# Fitting a minibinder to the surface of RuvC

The binder covers a largely helical surface of RuvC, the bacterial endonuclease that resolves Holliday junctions. Exposed hydrophobic side chains lie in the middle of this patch, with loops and polar groups around them. All structures and outcomes here are computed predictions, and none has been checked by experiment.

Target sequence: MGVDPGSQITGVGVVDVNEKRQLEVCYYGCIKTKRKEVLPKRLKQIYDGLIGIMQKFQPDYVALEDMFYSDNVKTAIVMGQARGVALLAPVMMGITPAEYSPREVKLSVVGNGNASKDQVQFMIKNILNLQKEDIPMDASDALAVAICHFHRLTDVTKIK

Starting binder sequence: QDPLFNEFFNYLKAVLEAQEKEEEASGSRRRRRRRRRRFTEEHLQKMREYYDKAEEEGDEGMQEFILRVILFL

Co-folded model of the target and the binder:
Amino acid sequence: MGVDPGSQITGVGVVDVNEKRQLEVCYYGCIKTKRKEVLPKRLKQIYDGLIGIMQKFQPDYVALEDMFYSDNVKTAIVMGQARGVALLAPVMMGITPAEYSPREVKLSVVGNGNASKDQVQFMIKNILNLQKEDIPMDASDALAVAICHFHRLTDVTKIK
Amino acid sequence: QDPLFNEFFNYLKAVLEAQEKEEEASGSRRRRRRRRRRFTEEHLQKMREYYDKAEEEGDEGMQEFILRVILFL
Repeated sequence: MGVDPGSQITGVGVVDVNEKRQLEVCYYGCIKTKRKEVLPKRLKQIYDGLIGIMQKFQPDYVALEDMFYSDNVKTAIVMGQARGVALLAPVMMGITPAEYSPREVKLSVVGNGNASKDQVQFMIKNILNLQKEDIPMDASDALAVAICHFHRLTDVTKIK
Repeated sequence: QDPLFNEFFNYLKAVLEAQEKEEEASGSRRRRRRRRRRFTEEHLQKMREYYDKAEEEGDEGMQEFILRVILFL
């Protein structure tokens, strides 16, 4: 399961590998918090949403993107709190999450650490056969994290 | 600099988009994970050329990406 943490919108993507070692999507979506609610209740919405998805799909692995860089200190703190909740939820399910920088995710999915969001989404759609889907960007980013983690579990240079 | 990467990505994008158009024109009613033969021998030869160029530039990330495209896409 890949997670793109956010205080208002948290992206989630669940992928599985078939017997032919091809990736298949099981789920993608977003956890949206209620903007009118106080931050602690919004953090609980993220936590409960992640727990619900993990209970339903029972992933073996969880990975998060560290997308946390902002010039605004208050935004940085709130995003850190949302990320903390997203780290806690898998641990409560007995899963130690992996973490990846945005550069690591882009390098893994597109072959370039400075790839555009459009290039990443293009590759996601072709890897997962979702070319006809209208995928929310936060869900697309979460799927990219899941694919990145799968690539780290498989070393193609040794398979050659 | 990314001129080699941009060239390869634009090539890959053109190949995949052309393949998608052919699948739409065929009017296929079932979507299946296709077999390993998504790329022609001409495509694979071109990708090997890009792999060799990436090796000459020491771009290990691009090399790994090209291998994953060939093997798993």

The binder has 73 residues. Numbers above 100 belong to the target, and lower numbers belong to the binder unless marked otherwise.

At the start, the binder's first helix runs from the target's Val110–Asn112 turn along the helix bearing Gln119, Phe122, Met123 and Asn126. An arginine-rich binder loop follows, and the third helix reaches from Val109 toward His151 and Val156. Each trial alters the best design so far, called the template, and is compared with it.

## Around the Val110–Asn112 turn

Trial 1 makes Phe5Tyr/His43Gln, and predicted affinity rises. In the first helix, Tyr5 keeps the ring's contacts with Val110, Gly111 and Asn112 and adds a hydrogen bond to the Val110 backbone. Position 43, in the second helix, has no lasting target contact, so the new hydroxyl is the likelier cause. Both changes enter the template.

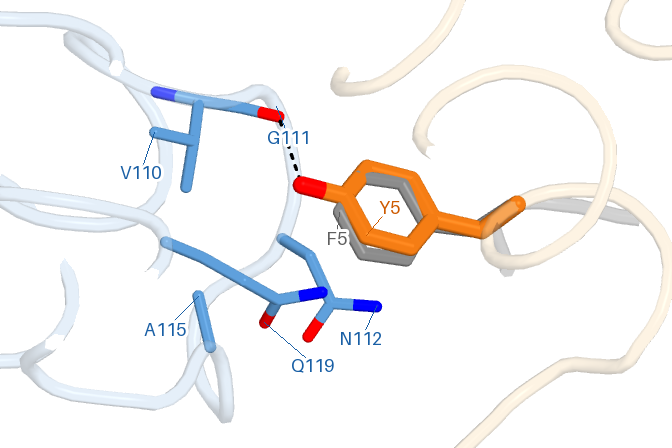
Phe5Tyr beside target Val110, Gly111 and Asn112, with the old side chain gray, the new one orange and target residues blue. Only one of the repeated predictions is pictured each time, with dashes for its possible hydrogen bonds; the discussion ignores those that don't recur across predictions.

With Gln1Thr/Leu16Phe/Phe65His/Leu71Trp in trial 2, predicted affinity falls steeply. Phe65, in the third helix, lies against Val109, Val110, Gly111 and Met123. Histidine bonds to the Val110 backbone but leaves Val109 and Met123, probably a poor exchange on a greasy surface. Thr1 also loses a bond to Asn114, while Phe16 keeps leucine's partners and Trp71 reaches Ile159.

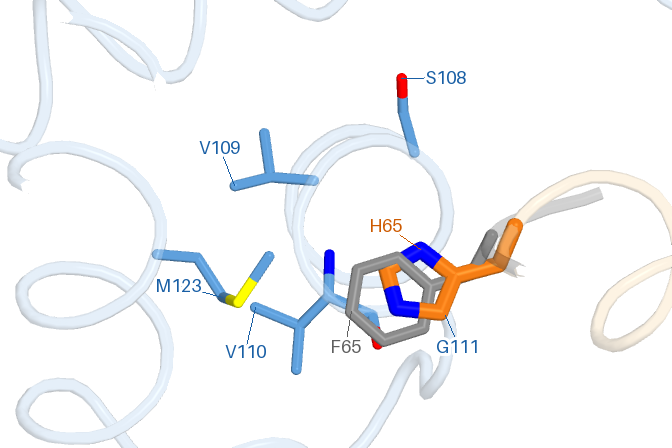
Phe65His near target Val109, Val110, Gly111 and Met123.

Trial 3, Tyr5Gln/Arg31His/Arg38Phe/Leu71Pro, brings a large fall in predicted affinity. Gln5 gives up both packing and hydrogen bonding at Val110, Phe38 loses arginine's bond to Asn126, and the binder shifts. Proline may also distort the end of the third helix, where Phe72 and Leu73 lose contacts.

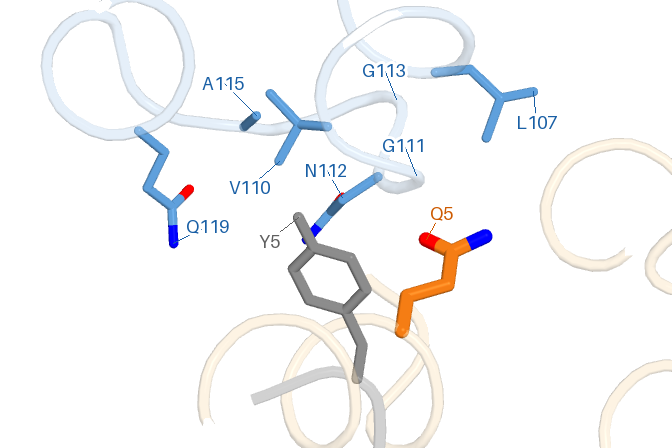
Tyr5Gln beside target Val110, Gly111 and Asn112.

## The polar rim and the surface around Ile127

Trial 4 introduces Glu20Asp/Arg35Glu, and predicted affinity rises. The shorter Asp20 only grazes Gln131, against which glutamate rested, and Glu35 in the loop brushes the target's Gln22. These contacts do not explain the gain. New hydrogen bonds elsewhere may contribute: Asn6 to Gln119, Arg37 to Asn126, and Arg36 to the backbone of the target's Lys20. Both changes are kept.

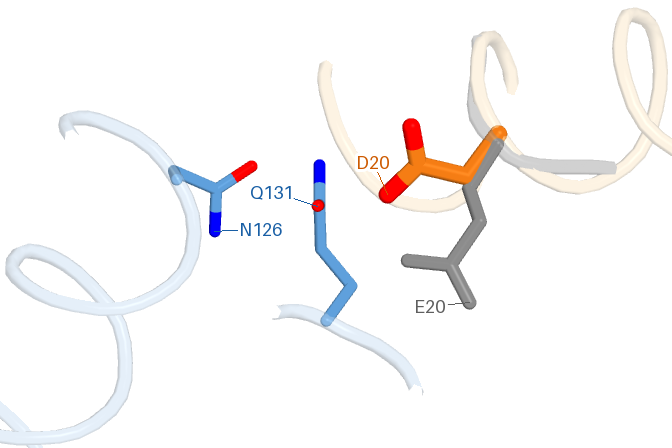
Glu20Asp near target Asn126 and Gln131.

In trial 5, Phe65His/Leu73Arg, predicted affinity falls sharply. His65 again trades contact with Val109 for a backbone hydrogen bond. At the binder's C terminus, Arg73 abandons leucine's contacts with Met123, Asn126 and Ile127. Both changes make a hydrophobic contact residue polar, and either could be responsible.

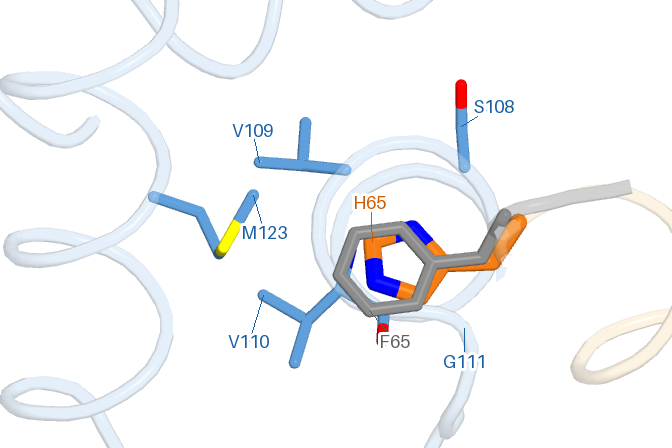
Phe65His among target Val109, Val110 and Met123.

Trial 6 combines Arg33Pro/Glu35Pro/Glu57Arg/Arg68Tyr, and predicted affinity rises. In the third helix, Arg68 bonds to the backbones of His151 and Thr154. Tyrosine gives up those bonds and Val156, stays against His151 and adds Ile127, suggesting that a ring suits this spot. The prolines touch the target only lightly but may stiffen the loop, and Arg57 makes no stable contact. All four are carried forward.

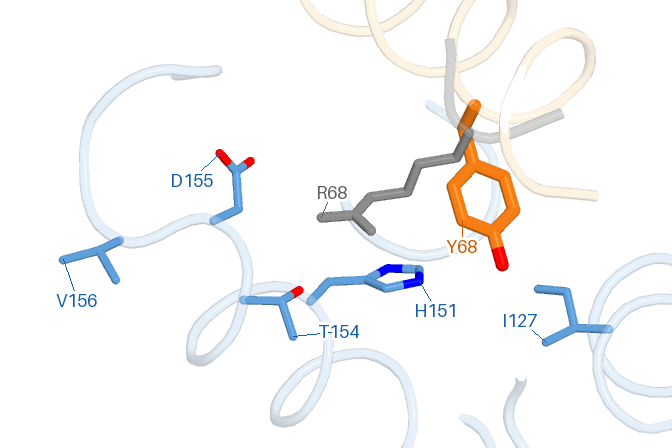
Arg68Tyr with target Ile127, His151, Thr154 and Val156.

## The Phe122 helix and its neighbours

Trial 7 makes Phe9Leu/Leu73Phe, and predicted affinity falls far below the template's. Phe9 normally spans Gln119, Phe122 and Met123 from the first helix, while Leu73 meets Met123 and Ile127. Losing one ring or crowding in another might spoil the fit, but the variant cannot be placed reliably, so its contacts are unknown.

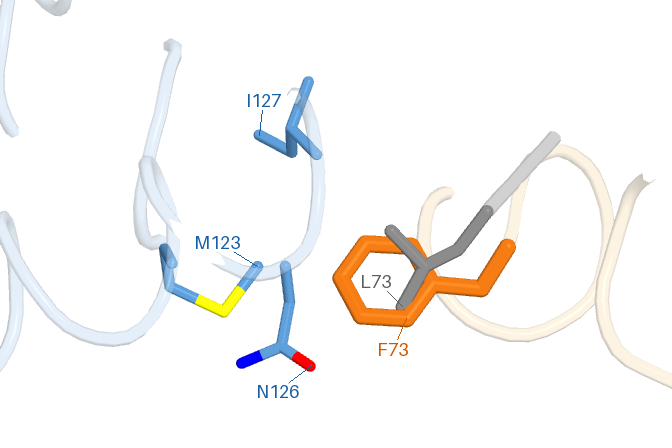
Leu73Phe near target Met123, Asn126 and Ile127.

For Leu16Tyr/Arg31Gln in trial 8, predicted affinity falls. Tyr16 keeps Phe122 and Asn126 and adds Met123, and the Gln31 backbone bonds to Asn129. However, Glu17 leaves Phe122, Asp20 loses its bond to Gln131, and Leu73 leaves Met123. The larger ring may gain its contact at its neighbours' expense.

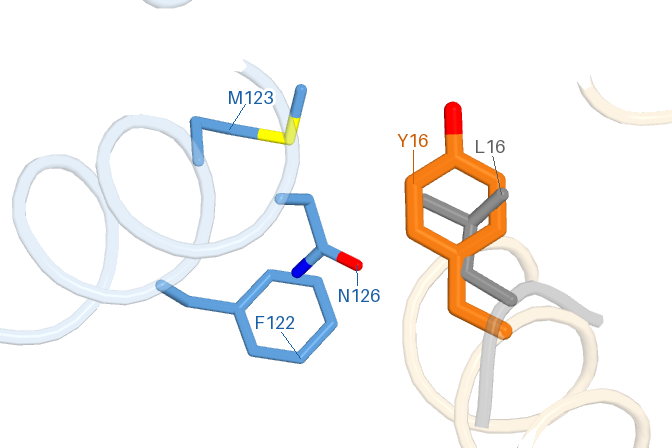
Leu16Tyr beside target Phe122, Met123 and Asn126.

Trial 9, Phe9Asp/Tyr68His, produces a steep fall in predicted affinity. No dependable binding arrangement emerges. A carboxylate beside Phe122 and Met123 would probably be costly to strip of water, and histidine may not replace tyrosine against Ile127.

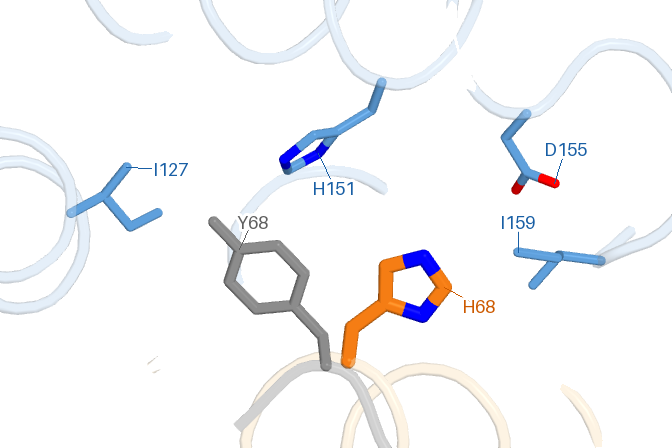
Tyr68His, laid onto the earlier design's pose, near target Ile127 and His151.

With Asp2Thr/Lys13Phe/Arg37Trp/Glu64Asp in trial 10, predicted affinity falls greatly. In the template, Asp2 skims Asn112, Lys13 rests on Phe122, Arg37 bonds to Asn126 and Glu64 meets Ile159. The variant's placement is too uncertain to show which change matters.

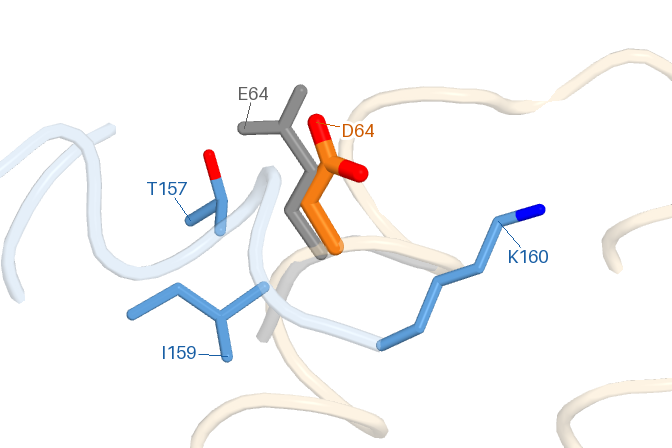
Glu64Asp near target Thr157, Ile159 and Lys160.

Trial 11 pairs Glu24Gln/Tyr68His, and predicted affinity falls sharply. Binder position 24 grazes Lys132 both before and after. His68 keeps His151 but exchanges Ile127 for Val156, and the first helix loses its bonds to Gln119 and Gln131. The smaller, more polar ring at 68 is the likelier cause.

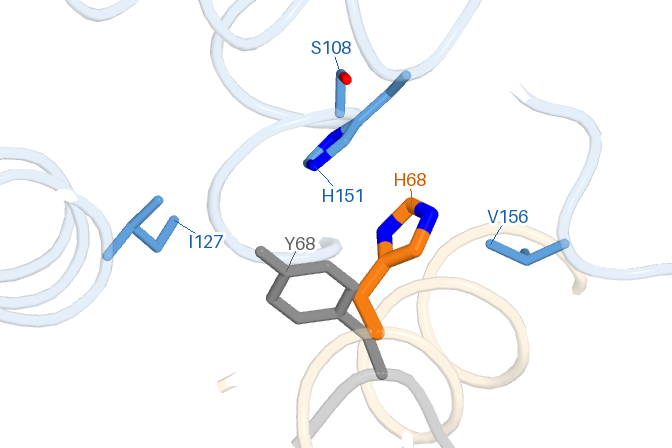
Tyr68His among target Ile127, His151 and Val156.

## Across the centre and edges of the site

In trial 12, Tyr5Phe/Arg37Ala, predicted affinity falls a long way. Phe5 still lies against Val110 and Asn112 but has no hydroxyl to offer the backbone, and Ala37 loses the bond to Asn126. The binder shifts, suggesting that one or both bonds help position it.

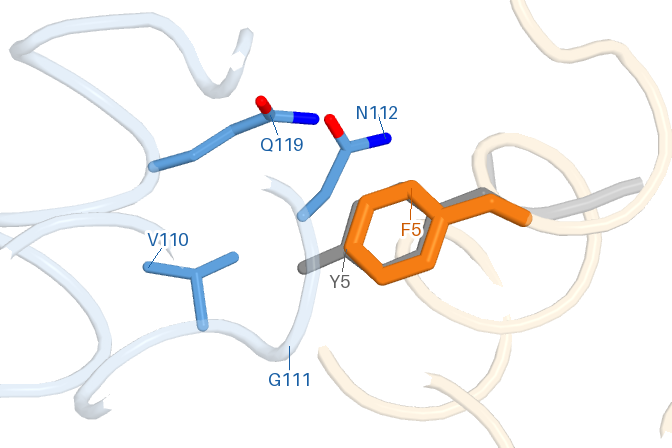
Tyr5Phe beside target Val110, Gly111 and Asn112.

Trial 13 makes Phe9Ser/Gly61Ser, and predicted affinity falls steeply. Ser9 loses Phe122 and Met123 and scarcely reaches Gln119, whereas position 61 keeps its faint contacts with Leu107 and Gly111. The missing ring probably leaves the hydrophobic centre poorly covered.

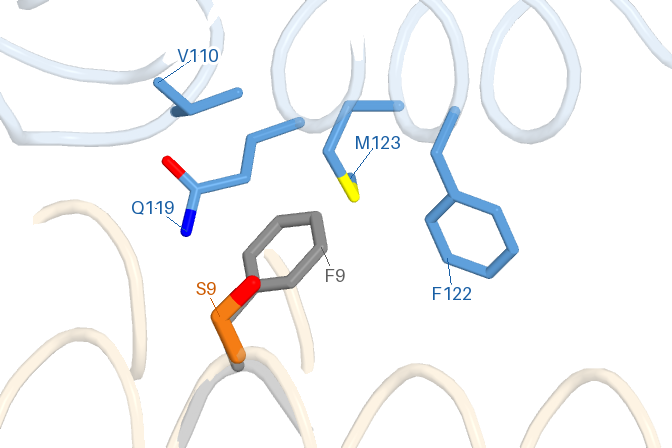
Phe9Ser facing target Gln119, Phe122 and Met123.

Trial 14, Pro33Asn/Arg36Trp/Arg37Gln/Tyr68Trp, gives a large fall in predicted affinity. Trp68 spreads over Phe150, His151, Thr154 and Val156 but misses Ile127. The loop loses its bonds from positions 36 and 37 to the target's Lys20 and Asn126, the binder moves, and Phe9 leaves Phe122. Either the bulkier ring or the loosened loop could be to blame.

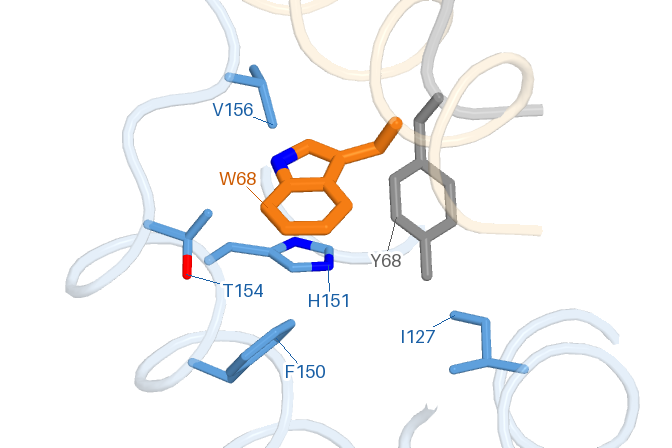
Tyr68Trp with target Ile127, Phe150, His151 and Val156.

For Lys13Asn/Arg36Phe in trial 15, predicted affinity falls sharply. Asn13 still meets Phe122, although Glu17 no longer does. Phe36 cannot replace arginine's hydrogen bond to the target's Lys20 backbone, and Arg34 loses its bond to the target's Gln22. A less secure loop is a plausible explanation.

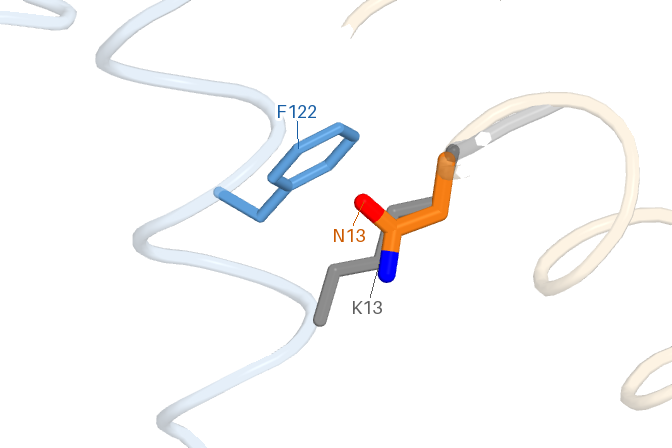
Lys13Asn beside target Phe122.

Trial 16 introduces Tyr5Phe/Arg57Glu/Asp59Asn/Tyr68Arg, and predicted affinity falls greatly. Arg68 recovers its backbone bonds to His151 and Thr154 but leaves Ile127, while Phe5 loses the Val110 bond. Contacts at 57 and 59 stay as they were, which points toward one or both tyrosines without separating them.

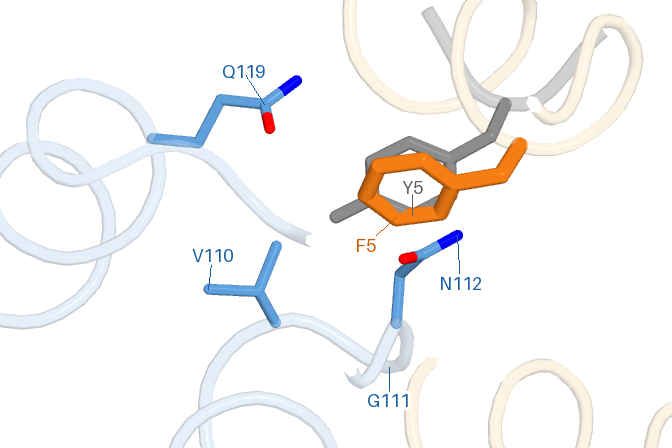
Tyr5Phe near target Val110, Asn112 and Gln119.

With Glu17Gln/Glu64Arg in trial 17, predicted affinity is essentially unchanged. Gln17 rests on Phe122 as glutamate does, so that contact seems not to need a charge. Arg64, in the third helix, leaves Ile159 and just brushes Thr157, suggesting a tolerant edge. The template stays as it is.

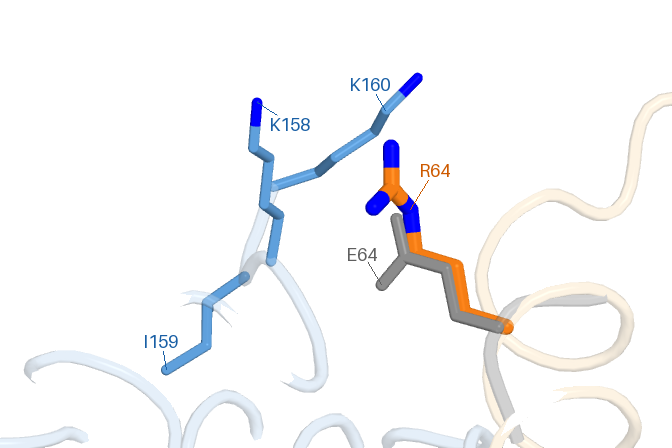
Glu64Arg near target Lys158, Ile159 and Lys160.

Trial 18 makes Tyr5Arg/Phe9Tyr/Leu12Ile/Lys13Ala, and predicted affinity falls steeply. Arg5 bonds to the Gly111 backbone and loses Val110 and Asn112. Tyr9 retains phenylalanine's partners and adds Val110, Ala13 still meets Phe122, and Ile12 loses a light contact with Met123. The binder shifts, perhaps for want of the ring at 5, though the other changes may share the blame.

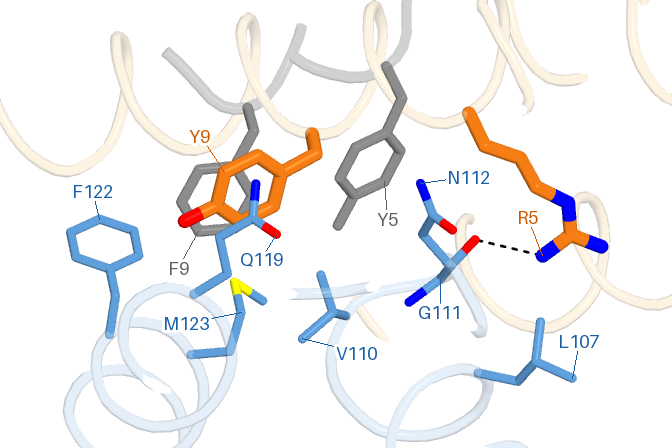
Phe9Tyr and Tyr5Arg with target Val110, Gly111, Phe122 and Met123.

## The interface as a whole

The best design is the template from trial 6, with predicted affinity far above that of the start and a confidently modelled interface. Relative to the start, it carries Phe5Tyr/Glu20Asp/Arg33Pro/Arg35Pro/His43Gln/Glu57Arg/Arg68Tyr.

Final binder sequence: QDPLYNEFFNYLKAVLEAQDKEEEASGSRRRRPRPRRRFTEEQLQKMREYYDKAEERGDEGMQEFILYVILFL

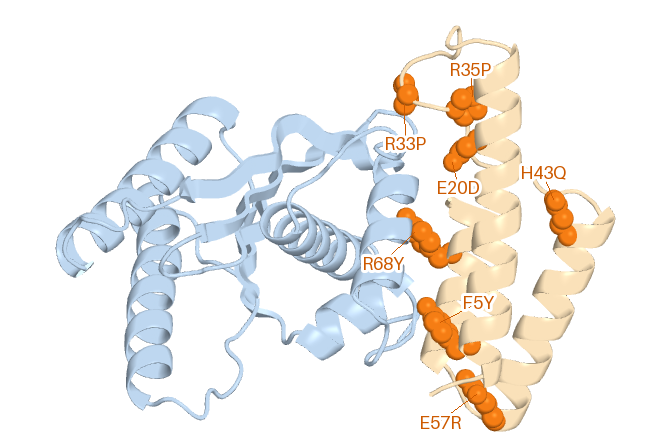
The whole final complex, with the target pale blue, the binder pale orange and side chains that differ from the start as orange spheres.

Every trial combines changes, so preferences at single positions remain inferences. The predictions favor an interface carried by aromatic side chains. Tyrosine at 5 both covers Val110 and bonds to its backbone, phenylalanine at 9 spans Phe122 and Met123, phenylalanine at 65 covers Val109 and Met123, and tyrosine at 68 bridges Ile127 and His151. Leucines at 16 and 73 complete this face.

At the rim, the predictions favor arginines at 36 and 37, which donate hydrogen bonds to the target's Lys20 and Asn126, and they allow some freedom at 17 and 64. They weigh against losing the ring at 5 or 9, histidine at 65 or 68, tryptophan at 68, and bulkier side chains at 16 or 73. An added contact appears to be of little use here when it displaces those already holding the binder in position.